# Side chains at the interface of a nanobody and an ECF sigma factor

The target is an ECF sigma factor, or possibly one domain of it: MAALCKSGYTMDTQHKAIRALLSSMAPTRAEEAVRRVGLPSDEETAVLAVDVHGRSCLQVAEQLYVSVDTVKRLRRSAYQKLQDEIYTTR

The starting nanobody, numbered sequentially along its chain, is: EVQLVESGGRLVRTGGSLRLSCAASGSLSGIDHIGWFRQAPGKEREVVALINGDGGSIWHADFVKGRFTISRDNAKNTVYLQMNSLKPEDTAVYYCAALDLVTLRRYWGQGTQVTVSS

Modelled complex:
Amino acid sequence: MAALCKSGYTMDTQHKAIRALLSSMAPTRAEEAVRRVGLPSDEETAVLAVDVHGRSCLQVAEQLYVSVDTVKRLRRSAYQKLQDEIYTTR
Amino acid sequence: EVQLVESGGRLVRTGGSLRLSCAASGSLSGIDHIGWFRQAPGKEREVVALINGDGGSIWHADFVKGRFTISRDNAKNTVYLQMNSLKPEDTAVYYCAALDLVTLRRYWGQGTQVTVSS
């Protein structure tokens, strides 16, 4: 059985870039970066668990008593906020 | 801190090649990634390619894979974007950016215009 979320939508290119940024960092630095953004707590939990600590979406869904689709939506929403913070021109 | 100056943008024909340069002044210490971004008129700025601060990790957006290559010359403190097989949809202002995600400091160049004619 696959360890990752198999069904659902492909992450768009801009979100893939954010994931590449986080995955190239040491885990403690990646966690610090994510927490610095100030995401809603459910979104932060999902991103840290899946994208920093390597848990599958299914593992996180079971832990949080939500659907896998809910975990994917939390991650998508979180990545949109991360993208907005990274790409600001101010 | 860090200042970035892009160069190399110009008018080229479809199928042509072009090399963009991003010269960095100052220290890249603490910078997690350097990257190329582009913005076409009426569109949001989008990431094209990334290279980490020491040059060991490279990422390219799917829409440019096989055509564009990011690279770095540490001796010149310069990041390059080699653009091959150019298409009219590649027409945009290309920006170089240096990113520190922990402090949320971002350094942007002024951009260089690339125009691809049919």

All structures and binding outcomes here are computed predictions; none comes from an experiment.

## CDR3 and the contacts with target Arg29

Binder Leu99, in CDR3, only grazes target Ile86. What does L99K do to the strength of the complex?

Result: It is predicted to weaken it, so the starting design remains the current lead. The mutant has no reliable placement on the target. Lysine's charge may be unwelcome beside a hydrophobic surface.

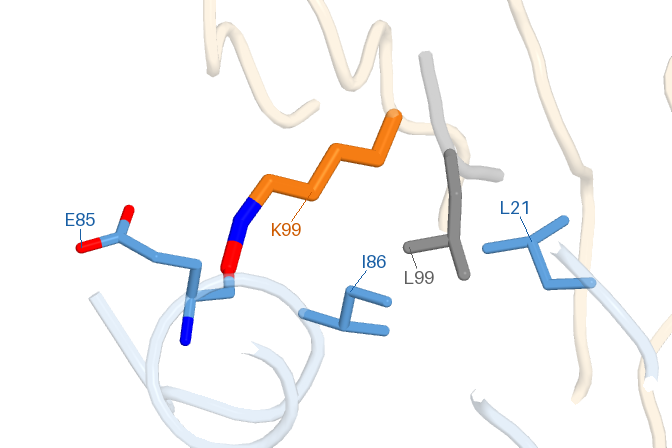
L99K near target Leu21, Glu85 and Ile86, with the old side chain gray, the new one orange and the target blue. Only one of the repeated predictions is pictured each time, with dashes for its possible hydrogen bonds; the description keeps to bonds found in a majority of the models.

Binder Asp100 forms a salt bridge with target Arg29. Is D100W better, worse or a tie?

Result: A predicted tie, and the lead stays. Trp100 finds no lasting partner. Target Thr13 trades binder Trp59 for Val47, and binder Trp108 meets target Thr89. The bridge seems dispensable, perhaps because binder Asp32 also pairs with that arginine.

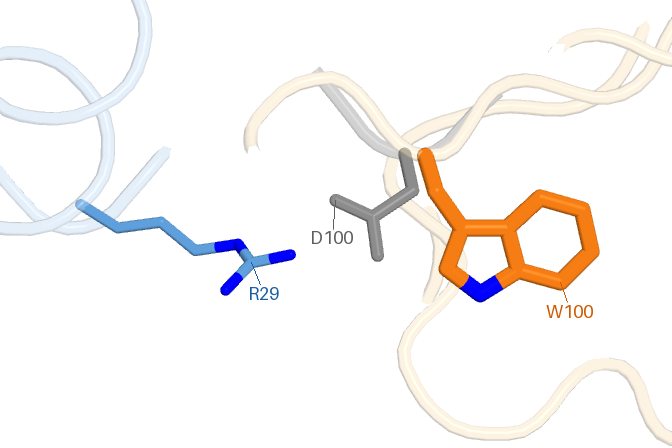
D100W beside target Arg29.

Binder Asp32 makes its salt bridge from CDR1, while Leu50 in CDR2 rests on target Ala17 and Leu21. What happens to affinity with D32P/L50I?

Result: Predicted affinity drops sharply, and no dependable binding mode emerges. Proline removes a charge and restricts the backbone, while isoleucine reshapes a hydrophobic contact; either could be responsible.

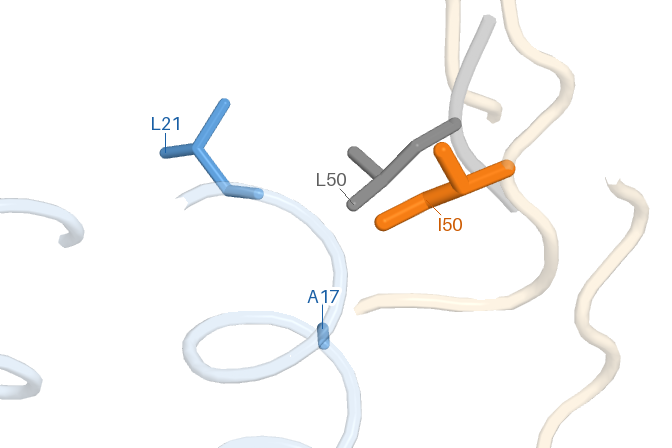
L50I with target Ala17 and Leu21.

## Packing along the target's helices and tail

Binder Trp59 lies across target Thr13, Lys16, Ala17 and Ala20, and binder Leu99 brushes target Ile86. Does binding survive W59M/L99I intact?

Result: No, it is predicted to weaken, leaving the docking uncertain. Methionine probably cannot cover the helix as a broad ring does, though Ile99 may share the blame.

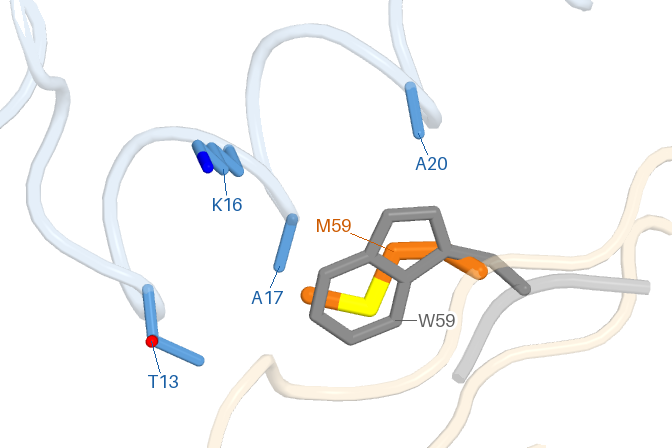
W59M with target Thr13, Lys16, Ala17 and Ala20.

Binder Gly30 just reaches target Arg29, and binder Leu104 leans on target Arg36. How does G30Q/L104D change the strength of the complex?

Result: The modelled complex is weaker, with no trustworthy geometry. Aspartate near arginine looks attractive, but lost packing may outweigh any charge pairing. The glutamine's effect cannot be separated out.

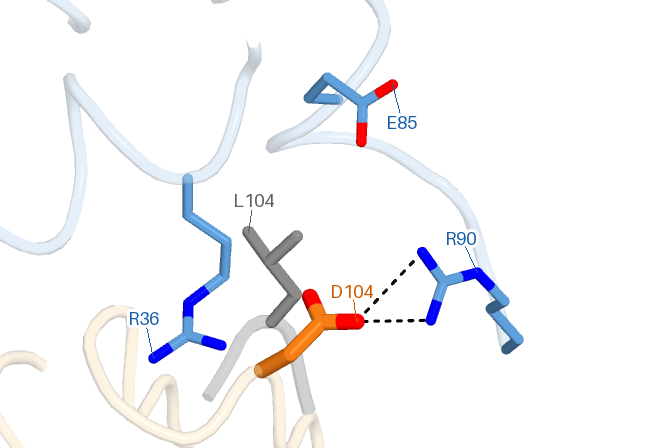
L104D with target Arg36, Glu85 and Arg90.

Binder Arg106 hydrogen-bonds to the backbone of target Glu85 and lies against target Thr88 and Ile86, which binder Leu99 also grazes. Where does L99D/R106T rank: better, worse or tied?

Result: Far worse in the prediction, without a settled orientation. Threonine probably lacks arginine's reach, and aspartate puts a charge in place of a hydrophobic group. Both may contribute.

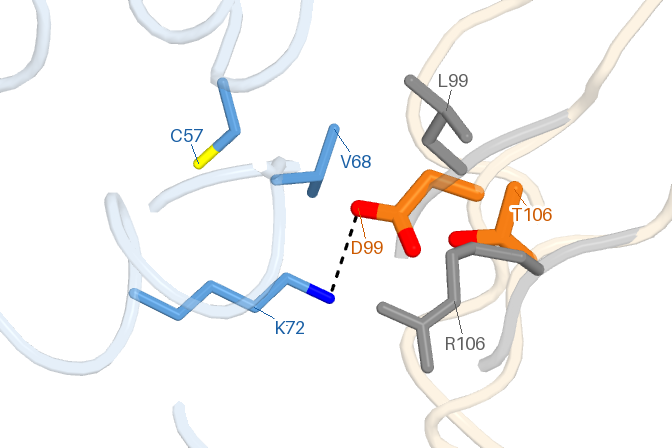
L99D/R106T with target Cys57, Val68 and Lys72, the old binder overlaid on the new pose.

Now take binder Arg106 alone, with those same contacts to target Glu85, Ile86 and Thr88. What does R106W do to affinity?

Result: It lowers computed affinity, and the new contacts are uncertain. Bulk alone seems insufficient; the site may need arginine's flexible stem and hydrogen-bonding tip.

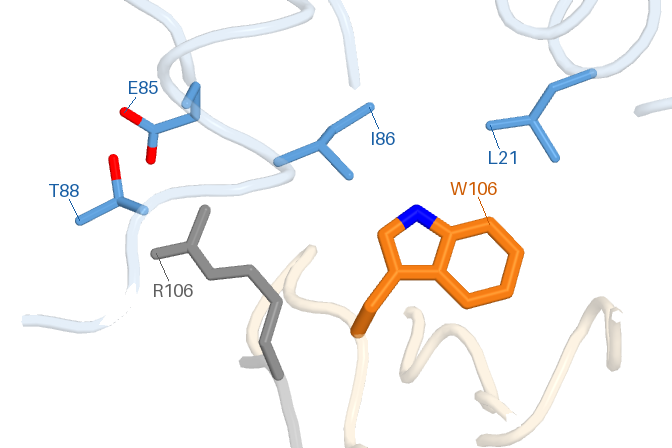
R106W with target Leu21, Glu85, Ile86 and Thr88.

## Around target Leu21, Ser24 and Met25

Binder His33, in CDR1, sits against target Leu21 and hydrogen-bonds to target Ser24. Does binding hold up under H33F?

Result: Yes, and it is predicted to improve, making this mutant the current lead. Phe33 gives up the hydrogen bond but covers target Leu21 and Met25, while binder Trp108 picks up target Thr89. A nonpolar ring probably suits this hydrophobic patch better than histidine does.

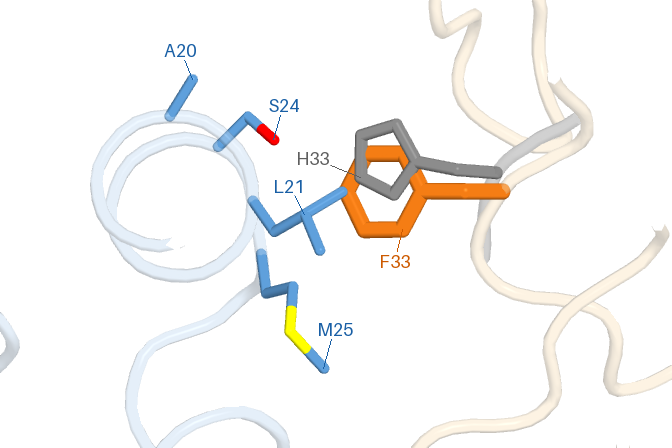
H33F with target Ala20, Leu21, Ser24 and Met25.

Binder Gly55, in CDR2, has no consistent contact with the target. What does G55N do to the strength of the complex?

Result: It strengthens the modelled complex and joins H33F in the current lead. Asn55 hydrogen-bonds to the backbone of target Ser24, and binder Asn52 now bonds to that serine's backbone and side chain. This polar network plausibly explains the gain, even though binder Leu101 leaves target Leu21.

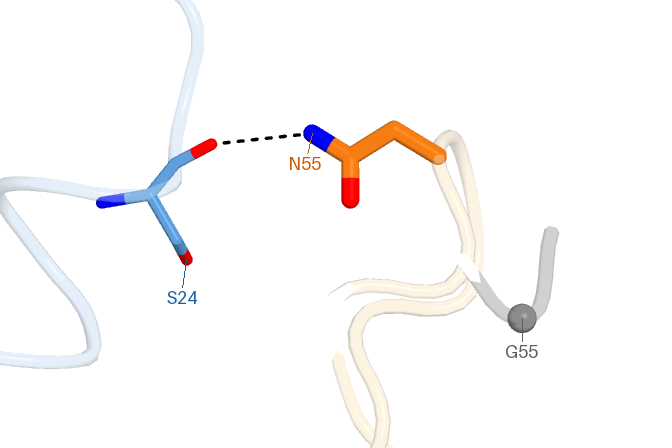
G55N with target Ser24, the old binder overlaid on the new pose.

Binder Leu101, in CDR3, nestles against target Met25 and Ile86. Would you call L101V better, worse or a tie?

Result: A computed tie, so the lead keeps leucine. Val101 retains those partners and adds target Leu21 and Ala33. However, backbone-mediated hydrogen bonds vanish between binder Val102 and target Arg36, and between binder Trp108 and target Thr88. Gains and losses may cancel.

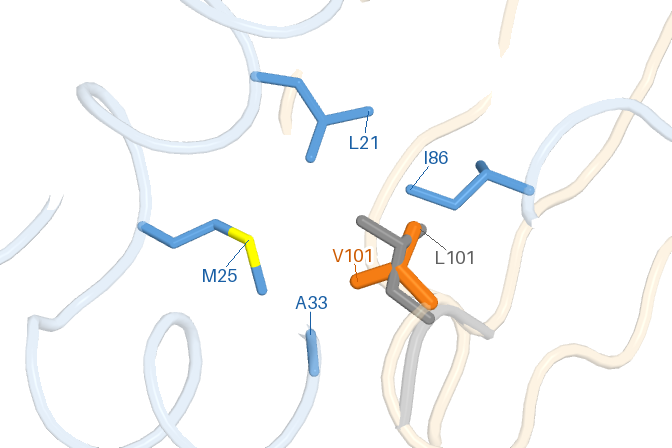
L101V with target Leu21, Met25, Ala33 and Ile86.

Binder Leu50 now rests on target Leu21. Binder Arg106 holds target Glu85, Ile86 and Thr88, but sits near the like charge of target Arg90. How does affinity respond to L50A/R106N?

Result: Predicted affinity falls. Ala50 makes no stable contact, and Asn106 bonds to the backbone of target Ile86. Binder Leu101 regains target Leu21, but binder Phe33, Asn52 and Leu104 lose target Met25, the Ser24 backbone and Arg36, respectively. Together, the shorter side chains probably sacrifice more than relief from repulsion repays.

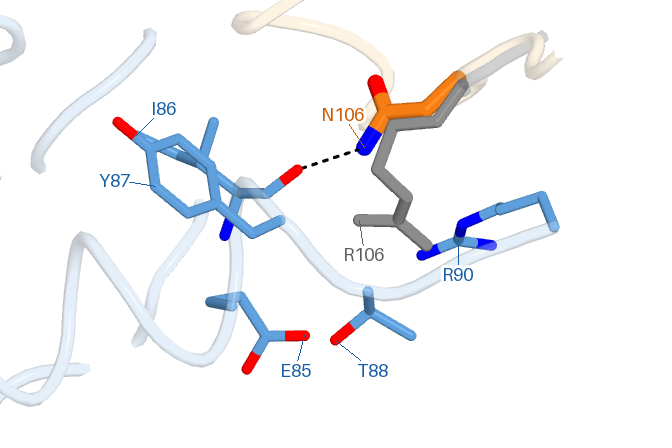
R106N with target Glu85, Ile86, Tyr87, Thr88 and Arg90.

Binder Leu101 still contacts target Met25 and Ile86, while binder Thr103 skims target Arg36. Does binding come through L101V/T103R intact?

Result: Yes, predicted binding improves, and both replacements enter the current lead. Val101 touches target Leu21, Met25 and Ile86, and binder Arg106 gains target Tyr87. Binder Leu50, Val102 and Trp108 lose target Leu21, Ala33 and the Thr88 backbone, respectively. Since L101V alone ties, Arg103 seems to matter, by itself or with valine. It still only skims target Arg36, so its contacts do not explain the gain.

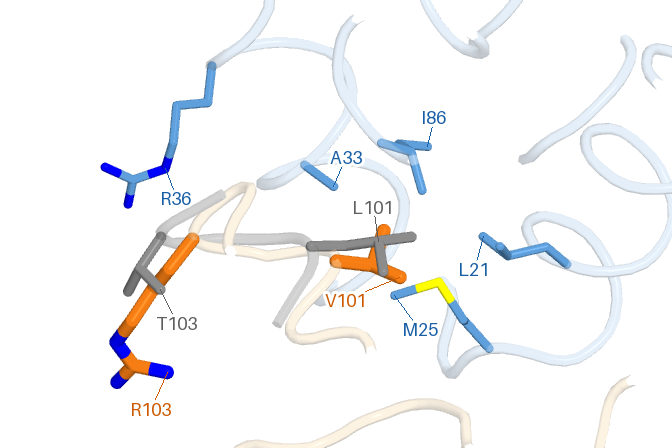
L101V/T103R with target Leu21, Met25, Ala33, Arg36 and Ile86.

## The loops facing target Arg36 and Ser24

Binder Leu104 now lies against target Arg36, Val37 and Glu85, and binder Gly30 lightly touches target Arg29. What becomes of the complex's strength with G30D/L104D?

Result: It is predicted to fall steeply, with no credible docking. Both mutants carrying Asp104 fare badly, suggesting a cost from lost packing or repulsion by target Glu85, but both also replace binder Gly30.

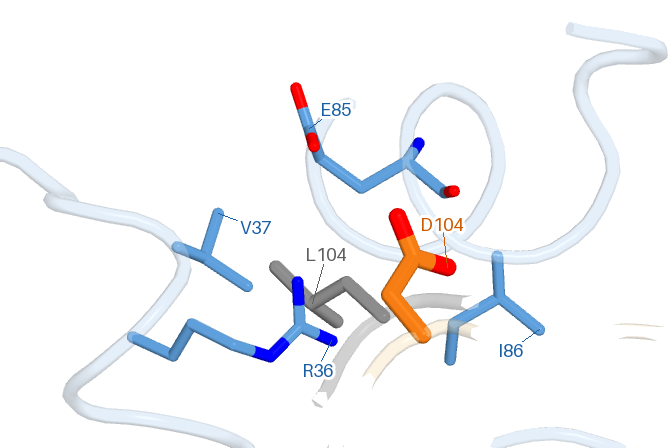
L104D with target Arg36, Val37, Glu85 and Ile86.

Binder Ser57, in CDR2, makes only glancing contact with target Ser24. Does S57G come out better, worse or tied?

Result: Tied in the prediction, and the lead is unchanged. Gly57 has no persistent partner, and binder Asn55 loses its bond to target Ser24. Target Leu21 exchanges binder Val101 for Leu50. The serine side chain appears to add little overall.

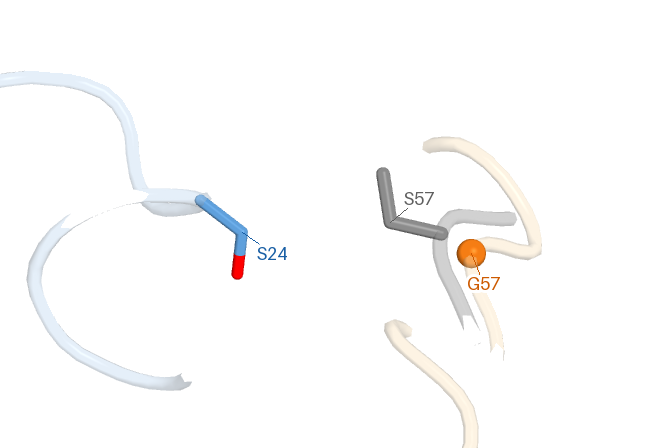
S57G beside target Ser24.

Binder Asn52 hydrogen-bonds to target Ser24, and binder Leu99 now presses on target Tyr87. What does N52H/L99Q do to affinity?

Result: Expected affinity is much lower, and the binder's position is unresolved. Histidine may not fit the hydrogen-bond geometry, and glutamine may be too polar to stand in for leucine. Neither effect is isolated.

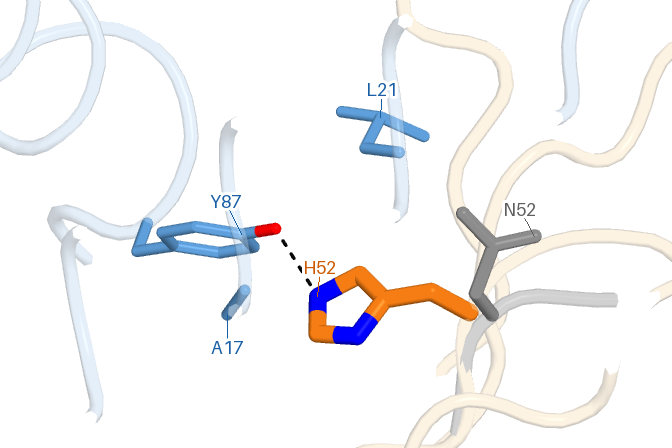
N52H with target Ala17, Leu21 and Tyr87, the old binder overlaid on the new pose.

Binder Val102 sits against target Arg29 and Glu32 and makes a backbone hydrogen bond to target Arg36, which binder Arg103 brushes. Does binding withstand V102E/R103E?

Result: No, modelled binding weakens greatly, and no convincing arrangement appears. Despite the nearby arginines, the glutamates may disrupt packing and repel target Glu32.

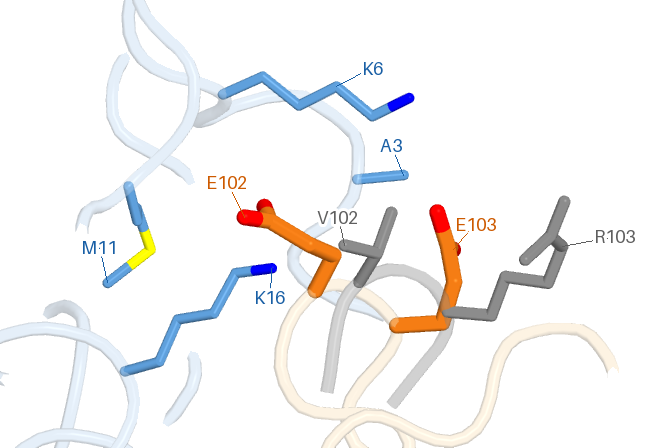
V102E/R103E with target Ala3, Lys6, Met11 and Lys16, the old binder overlaid on the new pose.

## The interface as a whole

The best design carries H33F/G55N/L101V/T103R. It is predicted to bind far better than the start, with moderate confidence in its modelled interface.

Its sequence is: EVQLVESGGRLVRTGGSLRLSCAASGSLSGIDFIGWFRQAPGKEREVVALINGDNGSIWHADFVKGRFTISRDNAKNTVYLQMNSLKPEDTAVYYCAALDVVRLRRYWGQGTQVTVSS

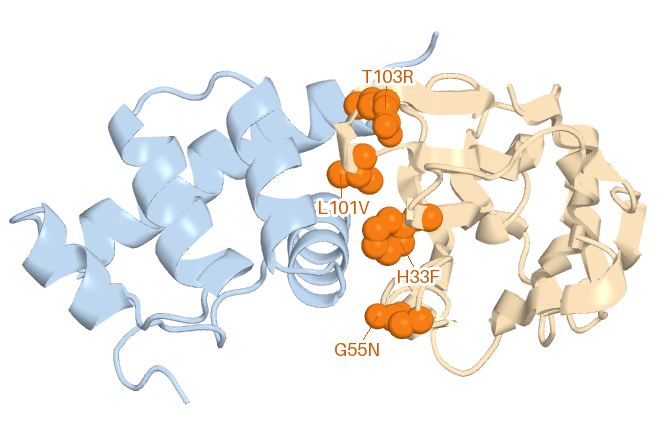
The final complex, with the target pale blue, the binder pale orange and side chains that differ from the start as orange spheres.

What does this target want from a binder? The predictions favor nonpolar cover for target Leu21, Met25 and Ile86, supplied by binder Phe33 and an aliphatic residue at 101. Beside that patch, they favor asparagines at binder 52 and 55 to hydrogen-bond with target Ser24. Binder Arg103 is favored alongside Val101, for reasons that remain unclear.

They also favor keeping the binder's broad Trp59 ring on the target helix, leucines at 99 and 104, and the long, hydrogen-bonding Arg106 along target Glu85 to Thr88. Binder Asp32 and Asp62 pair with target Arg29 and Lys16, respectively, and framework residues Phe37, Arg45, Val47, Phe63 and Trp108 add packing, though no mutant isolates their roles.

Binder positions 100 and 57 appear tolerant of the replacements tried. The predictions disfavor charge at binder 99 and the loss of Arg106. On the less certain evidence of paired replacements, they also disfavor acidic side chains at binder 102 to 104, however inviting the target's arginines look.